# Changing a nanobody against a DUF6527 family protein

The target is a DUF6527 family protein from Cytophagales.

Target sequence: MKRLRQWWNRWLVFTGQRLPSYSYQYVSDFPDARQVHTVYLLGKPGREWLVGFLCPCNCGQFIELSLLPTTKPRWKLAVHANEDTVSLRPSVWRTVGCRSHFFLTNGLIKWC

Starting nanobody, numbered sequentially: EVQLVESGGGLVQAGGSLRLSCVASGITISRRLLAWYRQPPGNERDWVATIYRHLIYYADSVKGRFTVSRDNAKNTLYLQMNSLEPEDTATYYCWDAATDIWGQGTLVTVSS

This is the structural model for those sequences.
Amino acid sequence: MKRLRQWWNRWLVFTGQRLPSYSYQYVSDFPDARQVHTVYLLGKPGREWLVGFLCPCNCGQFIELSLLPTTKPRWKLAVHANEDTVSLRPSVWRTVGCRSHFFLTNGLIKWC
Amino acid sequence: EVQLVESGGGLVQAGGSLRLSCVASGITISRRLLAWYRQPPGNERDWVATIYRHLIYYADSVKGRFTVSRDNAKNTLYLQMNSLEPEDTATYYCWDAATDIWGQGTLVTVSS
């Protein structure tokens, strides 16, 4: 089910009918070989500690975000299992490098 | 088989210091997400600190007083506790996120 839905969405993006959407994958350690449009969730369902993904600007940087309440900044994660997507709040604003500023909502990047 | 063994607890006066150790076997700690928790008498376990690779996070109540470190050669996680307060009295546990294995705990009692 998840693999077939991913293939169909990738096909629609290829044809220009949909914007690229980020899916998620639970991991115990961030991989060295990272997939585009994939949000890595470090932890287990309901107990996520860190989020990692390649910057949507295609600069090649791997963004790591803390979900821990005591860190600043900290993010809140929503996992939308039926959609195979995630949301993050607040926005992600890189103050160095590419300086990208965006929201990730329901798997879609909204540039600021 | 993963095993975590805490040690270093004891009785200390307020303002004092202790260093806790967590010796791991069955895992290599260098790439693991590990955490310290504590359980005050009659209460639930509270998160204290997390370490993952170069990332270290602390609960607000211990920031500036507690320091997490590790010695990869000894496969040991440490918690240096300074400026101890009676509210720090608890059983301290180390935890491996990937296996959800806890150590047996080590008791710290801080007298006023």
């Amino acid at each position: 089910m998840k693999r077939l839905r991913q293939w169909w969405n990738r096909w629609l993006v290829f044809t220009g009918q949909r914007l690229p959407s980020y899916s998620y994958q639970y991991v115990s350690d961030f991989p060295d070989a990272r997939q585009v449009h994939t949000v890595y969730l470090l932890g287990k369902p309901g107990r996520e500690w860190l989020v990692g993904f390649l910057c949507p600007c295609n600069c090649g940087q791997f963004i790591e975000l803390s979900l821990l309440p005591t860190t600043k900044p900290r993010w809140k994660l929503a996992v939308h299992a039926n959609e195979d997507t995630v949301s993050l709040r607040p926005s992600v604003w890189r103050t160095v490098g590419c300086r990208s500023h965006f929201f990730l909502t329901n798997g879609l990047i909204k540039w600021c | 088989e993963v095993q975590l063994v805490e040690s270093g607890g004891g009785l200390v006066q307020a303002g004092g210091s202790l260093r806790l150790s967590c010796v791991a076997s069955g895992i290599t700690i260098s790439r693991r997400l590990l955490a310290w928790y504590r359980q005050p008498p009659g209460n639930e376990r509270d998160w204290v600190a997390t370490i993952y690779r170069h990332l270290i996070y602390y609960a607000d109540s211990v920031k500036g007083r507690f320091t997490v470190s590790r010695d990869n050669a000894k496969n040991t996680l440490y918690l240096q506790m300074n400026s101890l307060e009676p509210e720090d009295t608890a059983t301290y546990y180390c935890w491996d996120a990937a296996t959800d294995i806890w150590g047996q705990g080590t008791l710290v009692t801080v007298s006023s």

Every structure and outcome here is a computed prediction, and none has been confirmed by experiment.

## L55F+A97Q

In silico, the L55F+A97Q mutant's affinity improves over the starting baseline. In CDR2, Leu55 only grazes the target's Leu50 and Glu64, whereas Phe55 rests against Glu64. In CDR3, Ala97 brushes the target's Lys44, and the longer Gln97 also reaches lightly to Ser28, Leu42, Gly43 and Trp49. The binder's Arg31 gains a hydrogen bond to the target's Phe30 backbone. A fuller fit may explain the gain, and both changes enter the baseline.

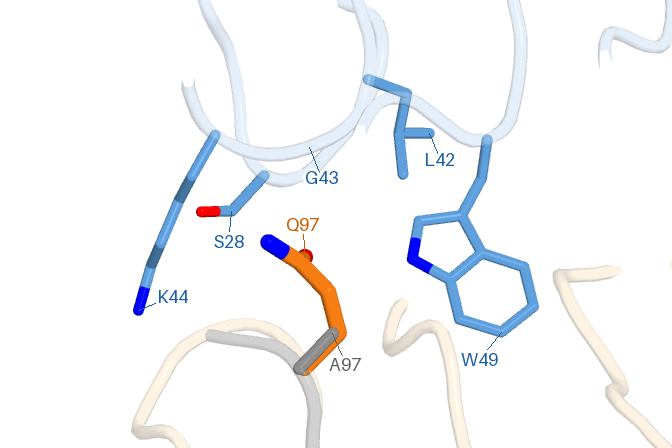
A97Q near the target's Ser28, Leu42, Lys44 and Trp49, with the old side chain gray, the new one orange and target residues blue. Here and below, any dashes link polar atoms that lie close in one sampled model; the text goes by what most predictions agree on, which may be fewer bonds.

## T50M+R53Y

When you put T50M+R53Y into the binder, predicted affinity falls sharply, and no reliable pose emerges. In the baseline's CDR2, Thr50 sits against the target's Trp49, while Arg53 forms a salt bridge with Asp29 and a hydrogen bond to the Phe30 backbone. Methionine may crowd the tryptophan, and tyrosine cannot supply the charge.

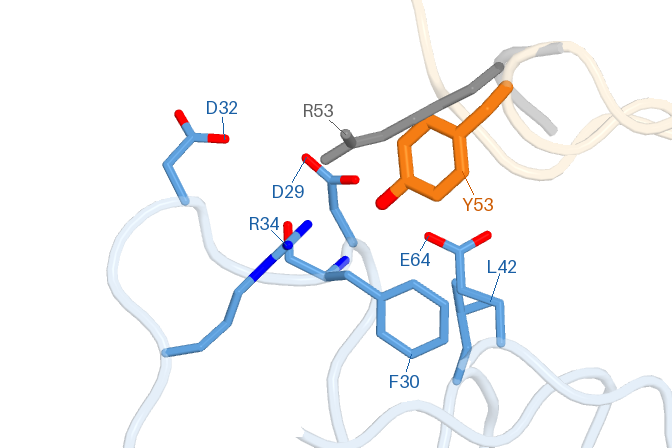
R53Y overlaid on the baseline pose, near the target's Asp29, Phe30, Asp32 and Arg34.

## T50L+R53N

The T50L+R53N mutant is predicted to bind far worse, and its placement is uncertain. Asparagine removes the binder's positive charge near the target's like-charged Arg34, but also gives up the Asp29 salt bridge. Leucine again adds bulk beside the target's Trp49, so either change could be responsible.

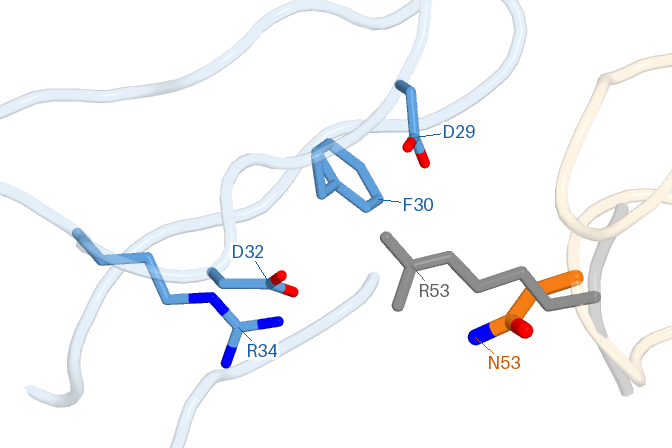
R53N overlaid on the baseline pose, near the target's Asp29, Phe30 and Arg34.

## Y52E+Y57F

Computed affinity for Y52E+Y57F drops far below the baseline, with no dependable pose. In CDR2, Tyr52 lies against the target's Asp29, Phe30, Leu42 and Leu50, and hydrogen-bonds to Asp29 and the Phe30 backbone. Glutamate would bring negative charge to this partly oily, partly acidic patch. Tyr57, which covers the target's Leu50, Ser66, Leu68 and Thr71, loses only its hydroxyl.

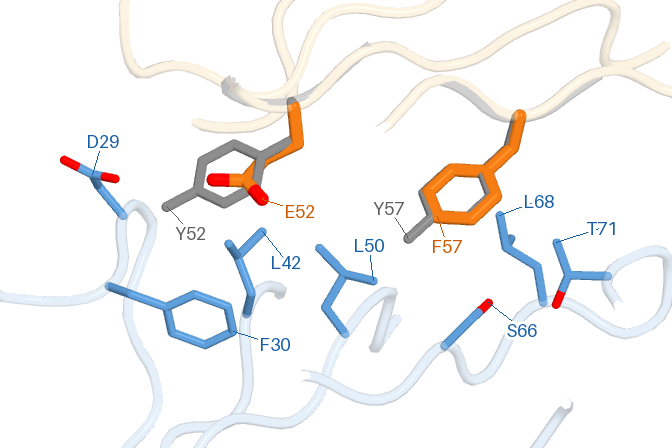
Y52E+Y57F overlaid on the baseline pose, near the target's Asp29, Phe30, Leu50 and Leu68.

## Y52L+Y57F

With Y52L+Y57F in the binder, expected affinity falls steeply, and the complex cannot be modelled reliably. Leucine avoids glutamate's charge but lacks the ring and hydroxyl of Tyr52. Because both mutants include Y57F, neither isolates position 52.

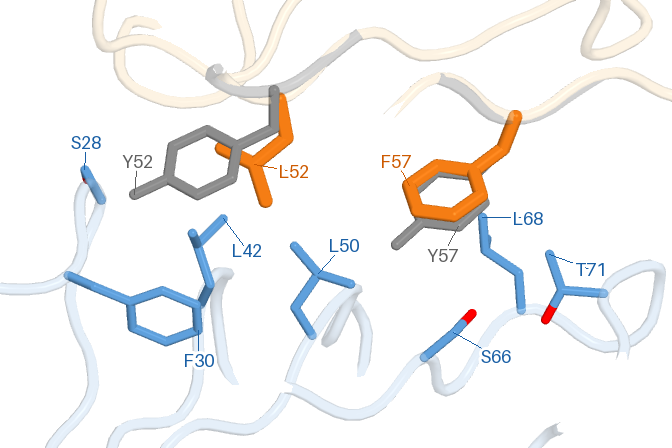
Y52L+Y57F overlaid on the baseline pose, near the target's Phe30, Leu42, Leu50 and Leu68.

## Y57L

The Y57L mutant is predicted to bind much worse. Leu57 keeps tyrosine's contacts with the target's Leu68 and Thr71 but loses Leu50 and Ser66. In CDR3, Trp95 also slips off the target's Arg47. One reading is that leucine occupies the site without covering it well, and nothing makes up the difference.

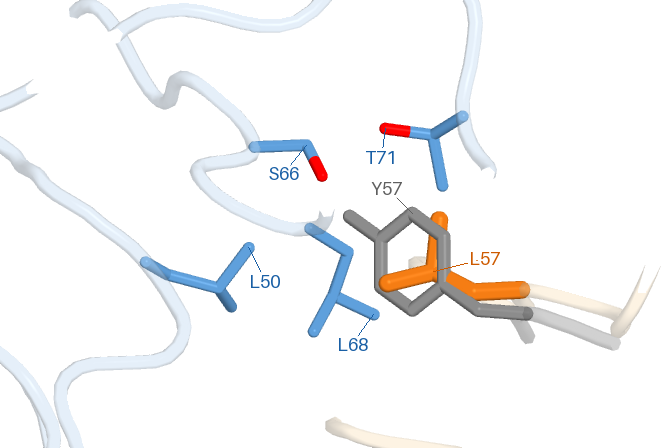
Y57L beside the target's Leu50, Ser66, Leu68 and Thr71.

## L33I+Y58L

In silico, L33I+Y58L lowers affinity greatly and yields no trustworthy pose. Leu33 in CDR1 nestles against the target's Leu42 and Trp49, where isoleucine's earlier branching may fit poorly. Tyr58 in CDR2 only skims the target's Thr70, so its contacts say little about the loss.

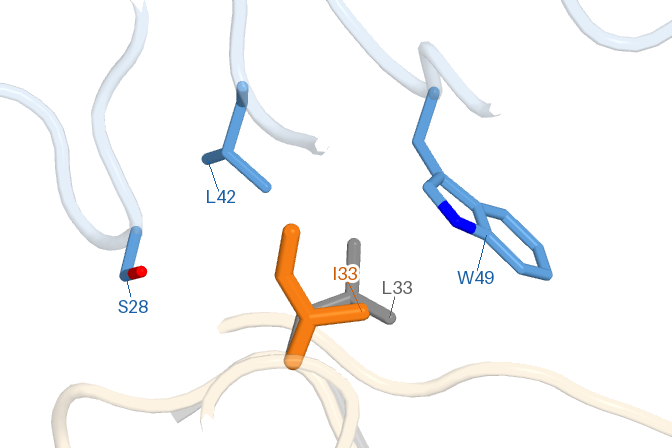
L33I overlaid on the baseline pose, near the target's Ser28, Leu42 and Trp49.

## R31N+R53S

When you introduce R31N+R53S, predicted affinity plunges and the docking becomes uncertain. Arg31 in CDR1 forms salt bridges with the target's Asp29 and Asp32, and Arg53 also pairs with Asp29. Two short, neutral side chains would leave this acidic loop without either partner.

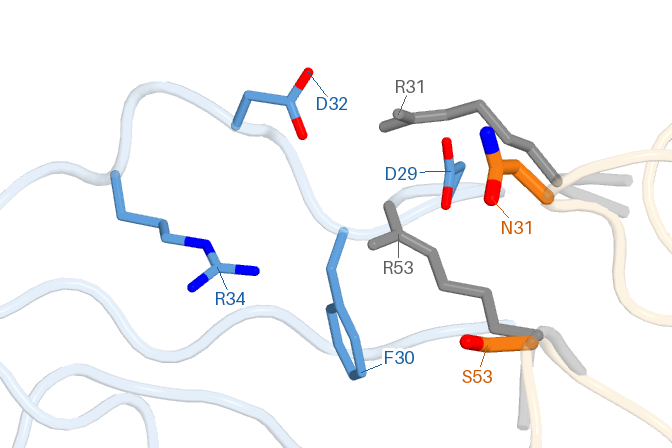
R31N+R53S overlaid on the baseline pose, near the target's Asp29, Phe30, Asp32 and Arg34.

## L33Y

The L33Y mutant is expected to bind far more weakly, with no convincing pose. This single change shows that binder position 33 is sensitive on its own. A rigid ring with a polar tip may not suit leucine's place against the target's Leu42 and Trp49.

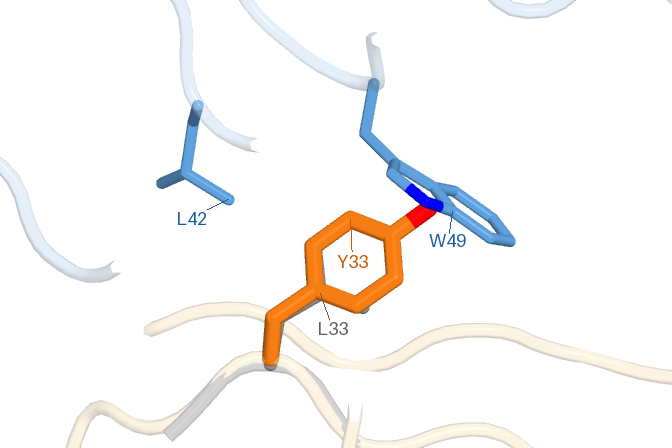
L33Y overlaid on the baseline pose, near the target's Leu42 and Trp49.

## R31M+A98H

Modelled affinity for R31M+A98H declines steeply, and the pose is unreliable. Methionine keeps much of Arg31's length but cannot form its salt bridges. Ala98 in CDR3 hydrogen-bonds to the target's Lys44 through its own backbone, which a bulkier histidine might displace.

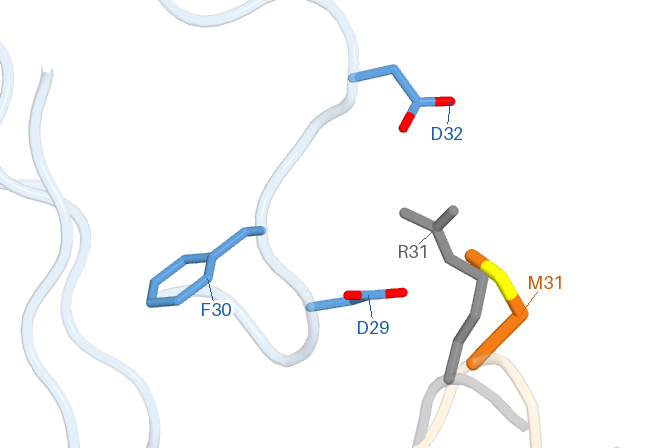
R31M near the target's Asp29, Phe30 and Asp32.

## L33W+Q97H

Put L33W+Q97H into the binder and predicted affinity falls heavily, leaving no clear binding mode. Both changes bring rings toward the target's Leu42 and Trp49, where Leu33 fits closely and Gln97 makes light contact. Crowding is plausible, though neither change is isolated.

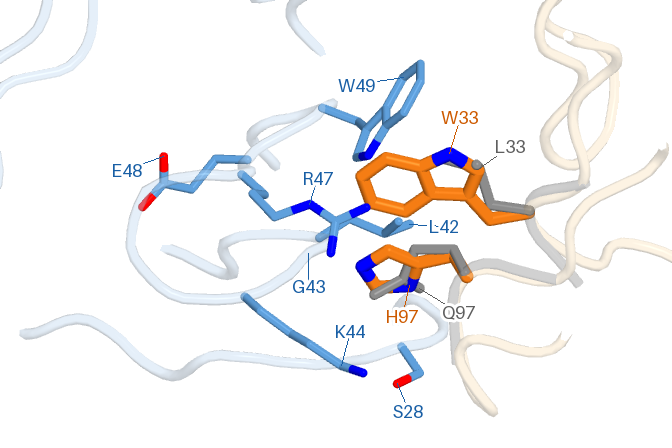
L33W+Q97H overlaid on the baseline pose, near the target's Leu42, Lys44 and Trp49.

## L33V+Y52L

The L33V+Y52L mutant is expected to bind far worse, and it finds no dependable placement. The binder's Leu33 and Tyr52 both touch the target's Leu42. Shrinking them together may leave a gap there, besides removing tyrosine's hydroxyl.

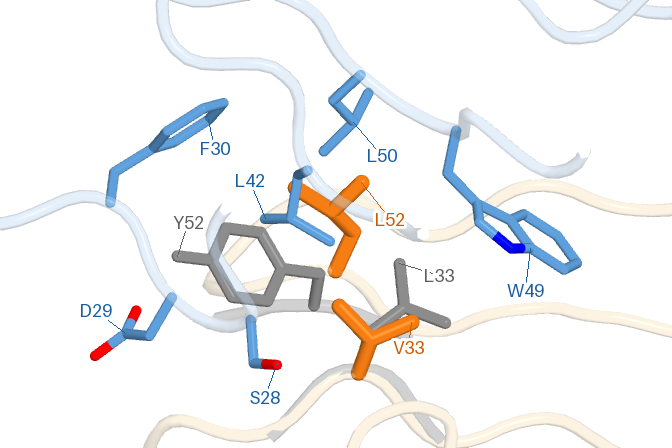
L33V+Y52L overlaid on the baseline pose, near the target's Phe30, Leu42, Trp49 and Leu50.

## Y52M

In silico, the Y52M mutant's affinity sinks far below the baseline, again without a reliable pose. This isolates binder position 52. Methionine is hydrophobic but has neither a flat ring nor a hydroxyl, suggesting that the patch around the target's Asp29 and Phe30 needs more than an oily partner.

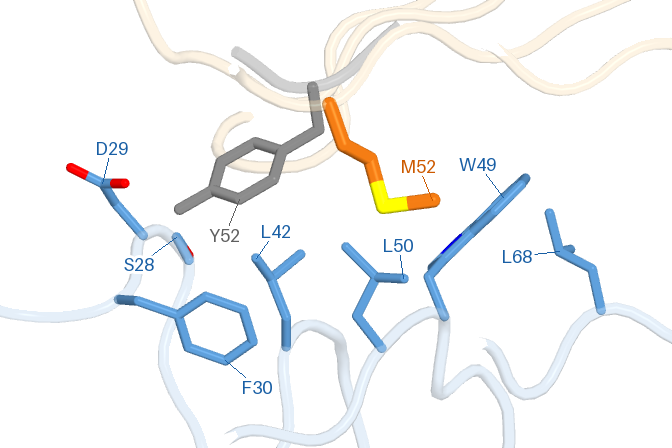
Y52M overlaid on the baseline pose, near the target's Asp29, Phe30, Leu42 and Leu50.

## Q97L+D100P

When you make Q97L+D100P, computed affinity drops sharply and the binder's placement is in doubt. Proline removes Asp100's salt bridge with the target's Arg47 and may distort CDR3. Leucine also strips the polar tip from Gln97 near the target's Ser28.

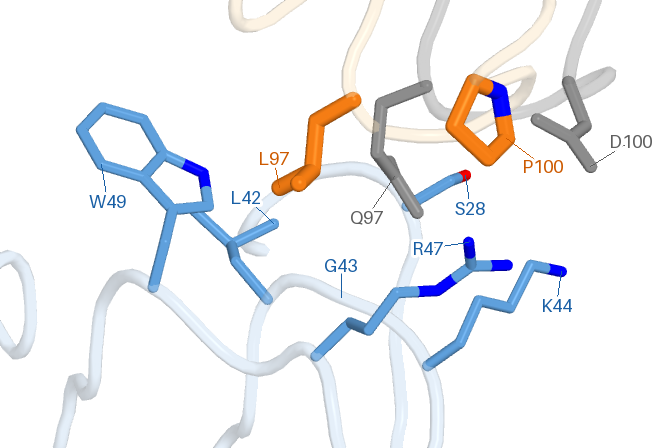
Q97L+D100P near the target's Ser28, Lys44, Arg47 and Trp49.

## T50P+D100G

The T50P+D100G mutant is predicted to bind much worse, with no credible pose. Glycine likewise forfeits the salt bridge to the target's Arg47. Proline at binder position 50 could disturb the backbone facing the target's Trp49, so there are two plausible causes.

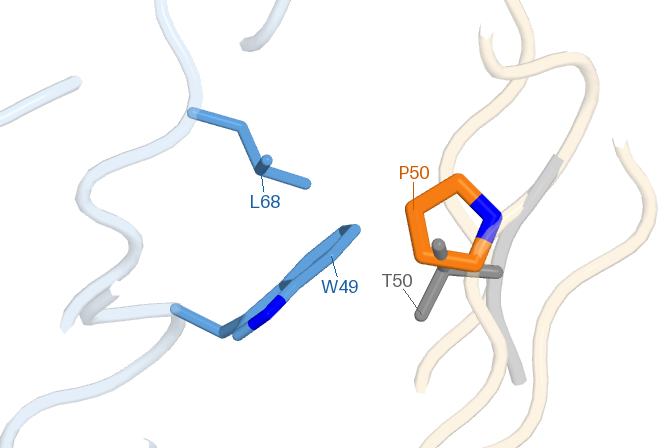
T50P overlaid on the baseline pose, near the target's Trp49 and Leu68.

## T50A+D100E

In silico, the T50A+D100E mutant's affinity improves over the baseline. Ala50 still meets the target's Trp49 despite its smaller size. Glu100, one carbon longer than aspartate, keeps the salt bridge to the target's Arg47 and also lies against Lys44.

The binder's Gln97 gains a hydrogen bond to the target's Ser28, while Tyr57 loses contact with Ser66 and Trp95 with Arg47. A compact residue at 50 and a longer acid at 100 seem to suit this surface, though their contributions cannot be separated. Both changes join the baseline.

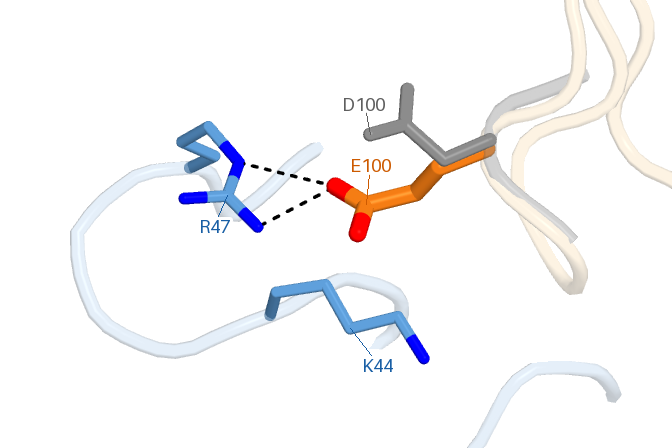
D100E beside the target's Lys44 and Arg47.

## L33F+Q97N

With L33F+Q97N in the binder, predicted affinity falls a long way. Phe33 touches more of the target than leucine does, adding Leu50 and Leu68 to Leu42 and Trp49. However, the shorter Asn97 loses the hydrogen bond to the target's Ser28.

Elsewhere, the binder's Trp47 and Ala50 both leave the target's Trp49, and Arg31 loses its bond to the Phe30 backbone. Trp47 picks up the target's Thr71 and Tyr57 regains Ser66, apparently without compensating. Extra contact at one position may come at its neighbours' expense.

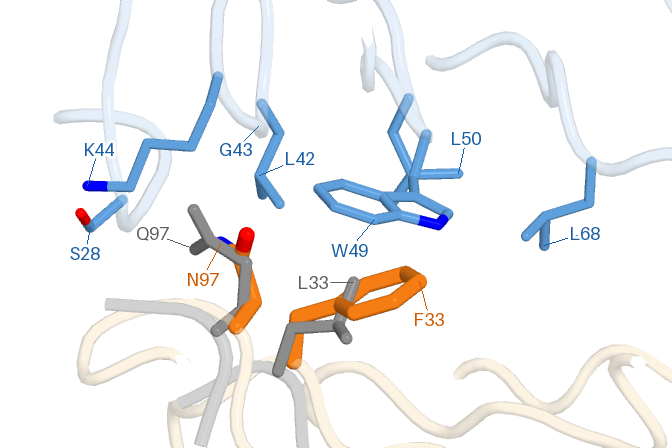
L33F+Q97N near the target's Ser28, Leu42, Trp49, Leu50 and Leu68.

## Y57G

The Y57G mutant is predicted to bind better, and it becomes the baseline. Tyr57 covers the target's Leu50, Leu68 and Thr71, whereas Gly57 merely brushes the last two. The binder's Phe55 leaves the target's Glu64 and takes over all three contacts.

Glycine may give CDR2 the room or flexibility to seat that ring on a more hydrophobic surface. Leucine at 57, tested on an earlier baseline, brings no such replacement, perhaps because it still blocks the site.

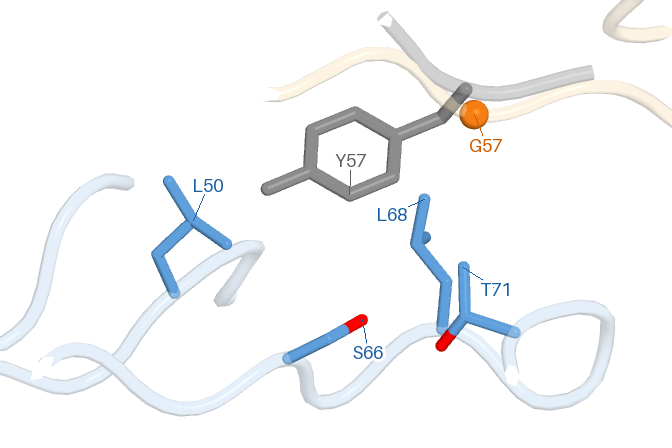
Y57G beside the target's Leu50, Ser66, Leu68 and Thr71.

## What this target wants from a binder

The best design carries T50A+L55F+Y57G+A97Q+D100E. It has a confidently modelled interface and is predicted to bind far better than the starting nanobody.

Final sequence: EVQLVESGGGLVQAGGSLRLSCVASGITISRRLLAWYRQPPGNERDWVAAIYRHFIGYADSVKGRFTVSRDNAKNTLYLQMNSLEPEDTATYYCWDQATEIWGQGTLVTVSS

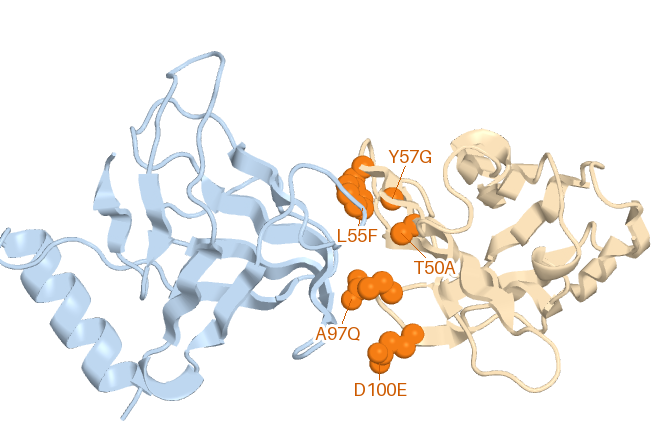
The final complex, with the target pale blue, the binder pale orange and changed side chains as orange spheres.

The predictions favor a closely fitted hydrophobic core. The binder's Leu33, Trp47, a small residue at 50 and Trp95 surround the target's Trp49. Tyr52 combines ring packing with hydrogen bonds at the target's Asp29 and Phe30. The target's Leu50, Leu68 and Thr71 suit an aromatic ring, best supplied here by Phe55 with glycine at 57.

Around that core, they favor arginine at binder position 31 for the target's Asp29 and Asp32, glutamine at 97 for Ser28, and glutamate at 100 beside Lys44. The final model no longer shows the salt bridges of Arg53 or Glu100, so their importance is less certain. The binder's Tyr58, Asp60 and Lys63 hold the edge at the target's Thr70.

The clearest changes to avoid, each tested alone, are L33Y, Y52M and Y57L. Other replacements at 33 and 52, bulk or proline at 50, and loss of charge at 31, 53 or 100 are also disfavored in the predictions, but only as parts of paired changes.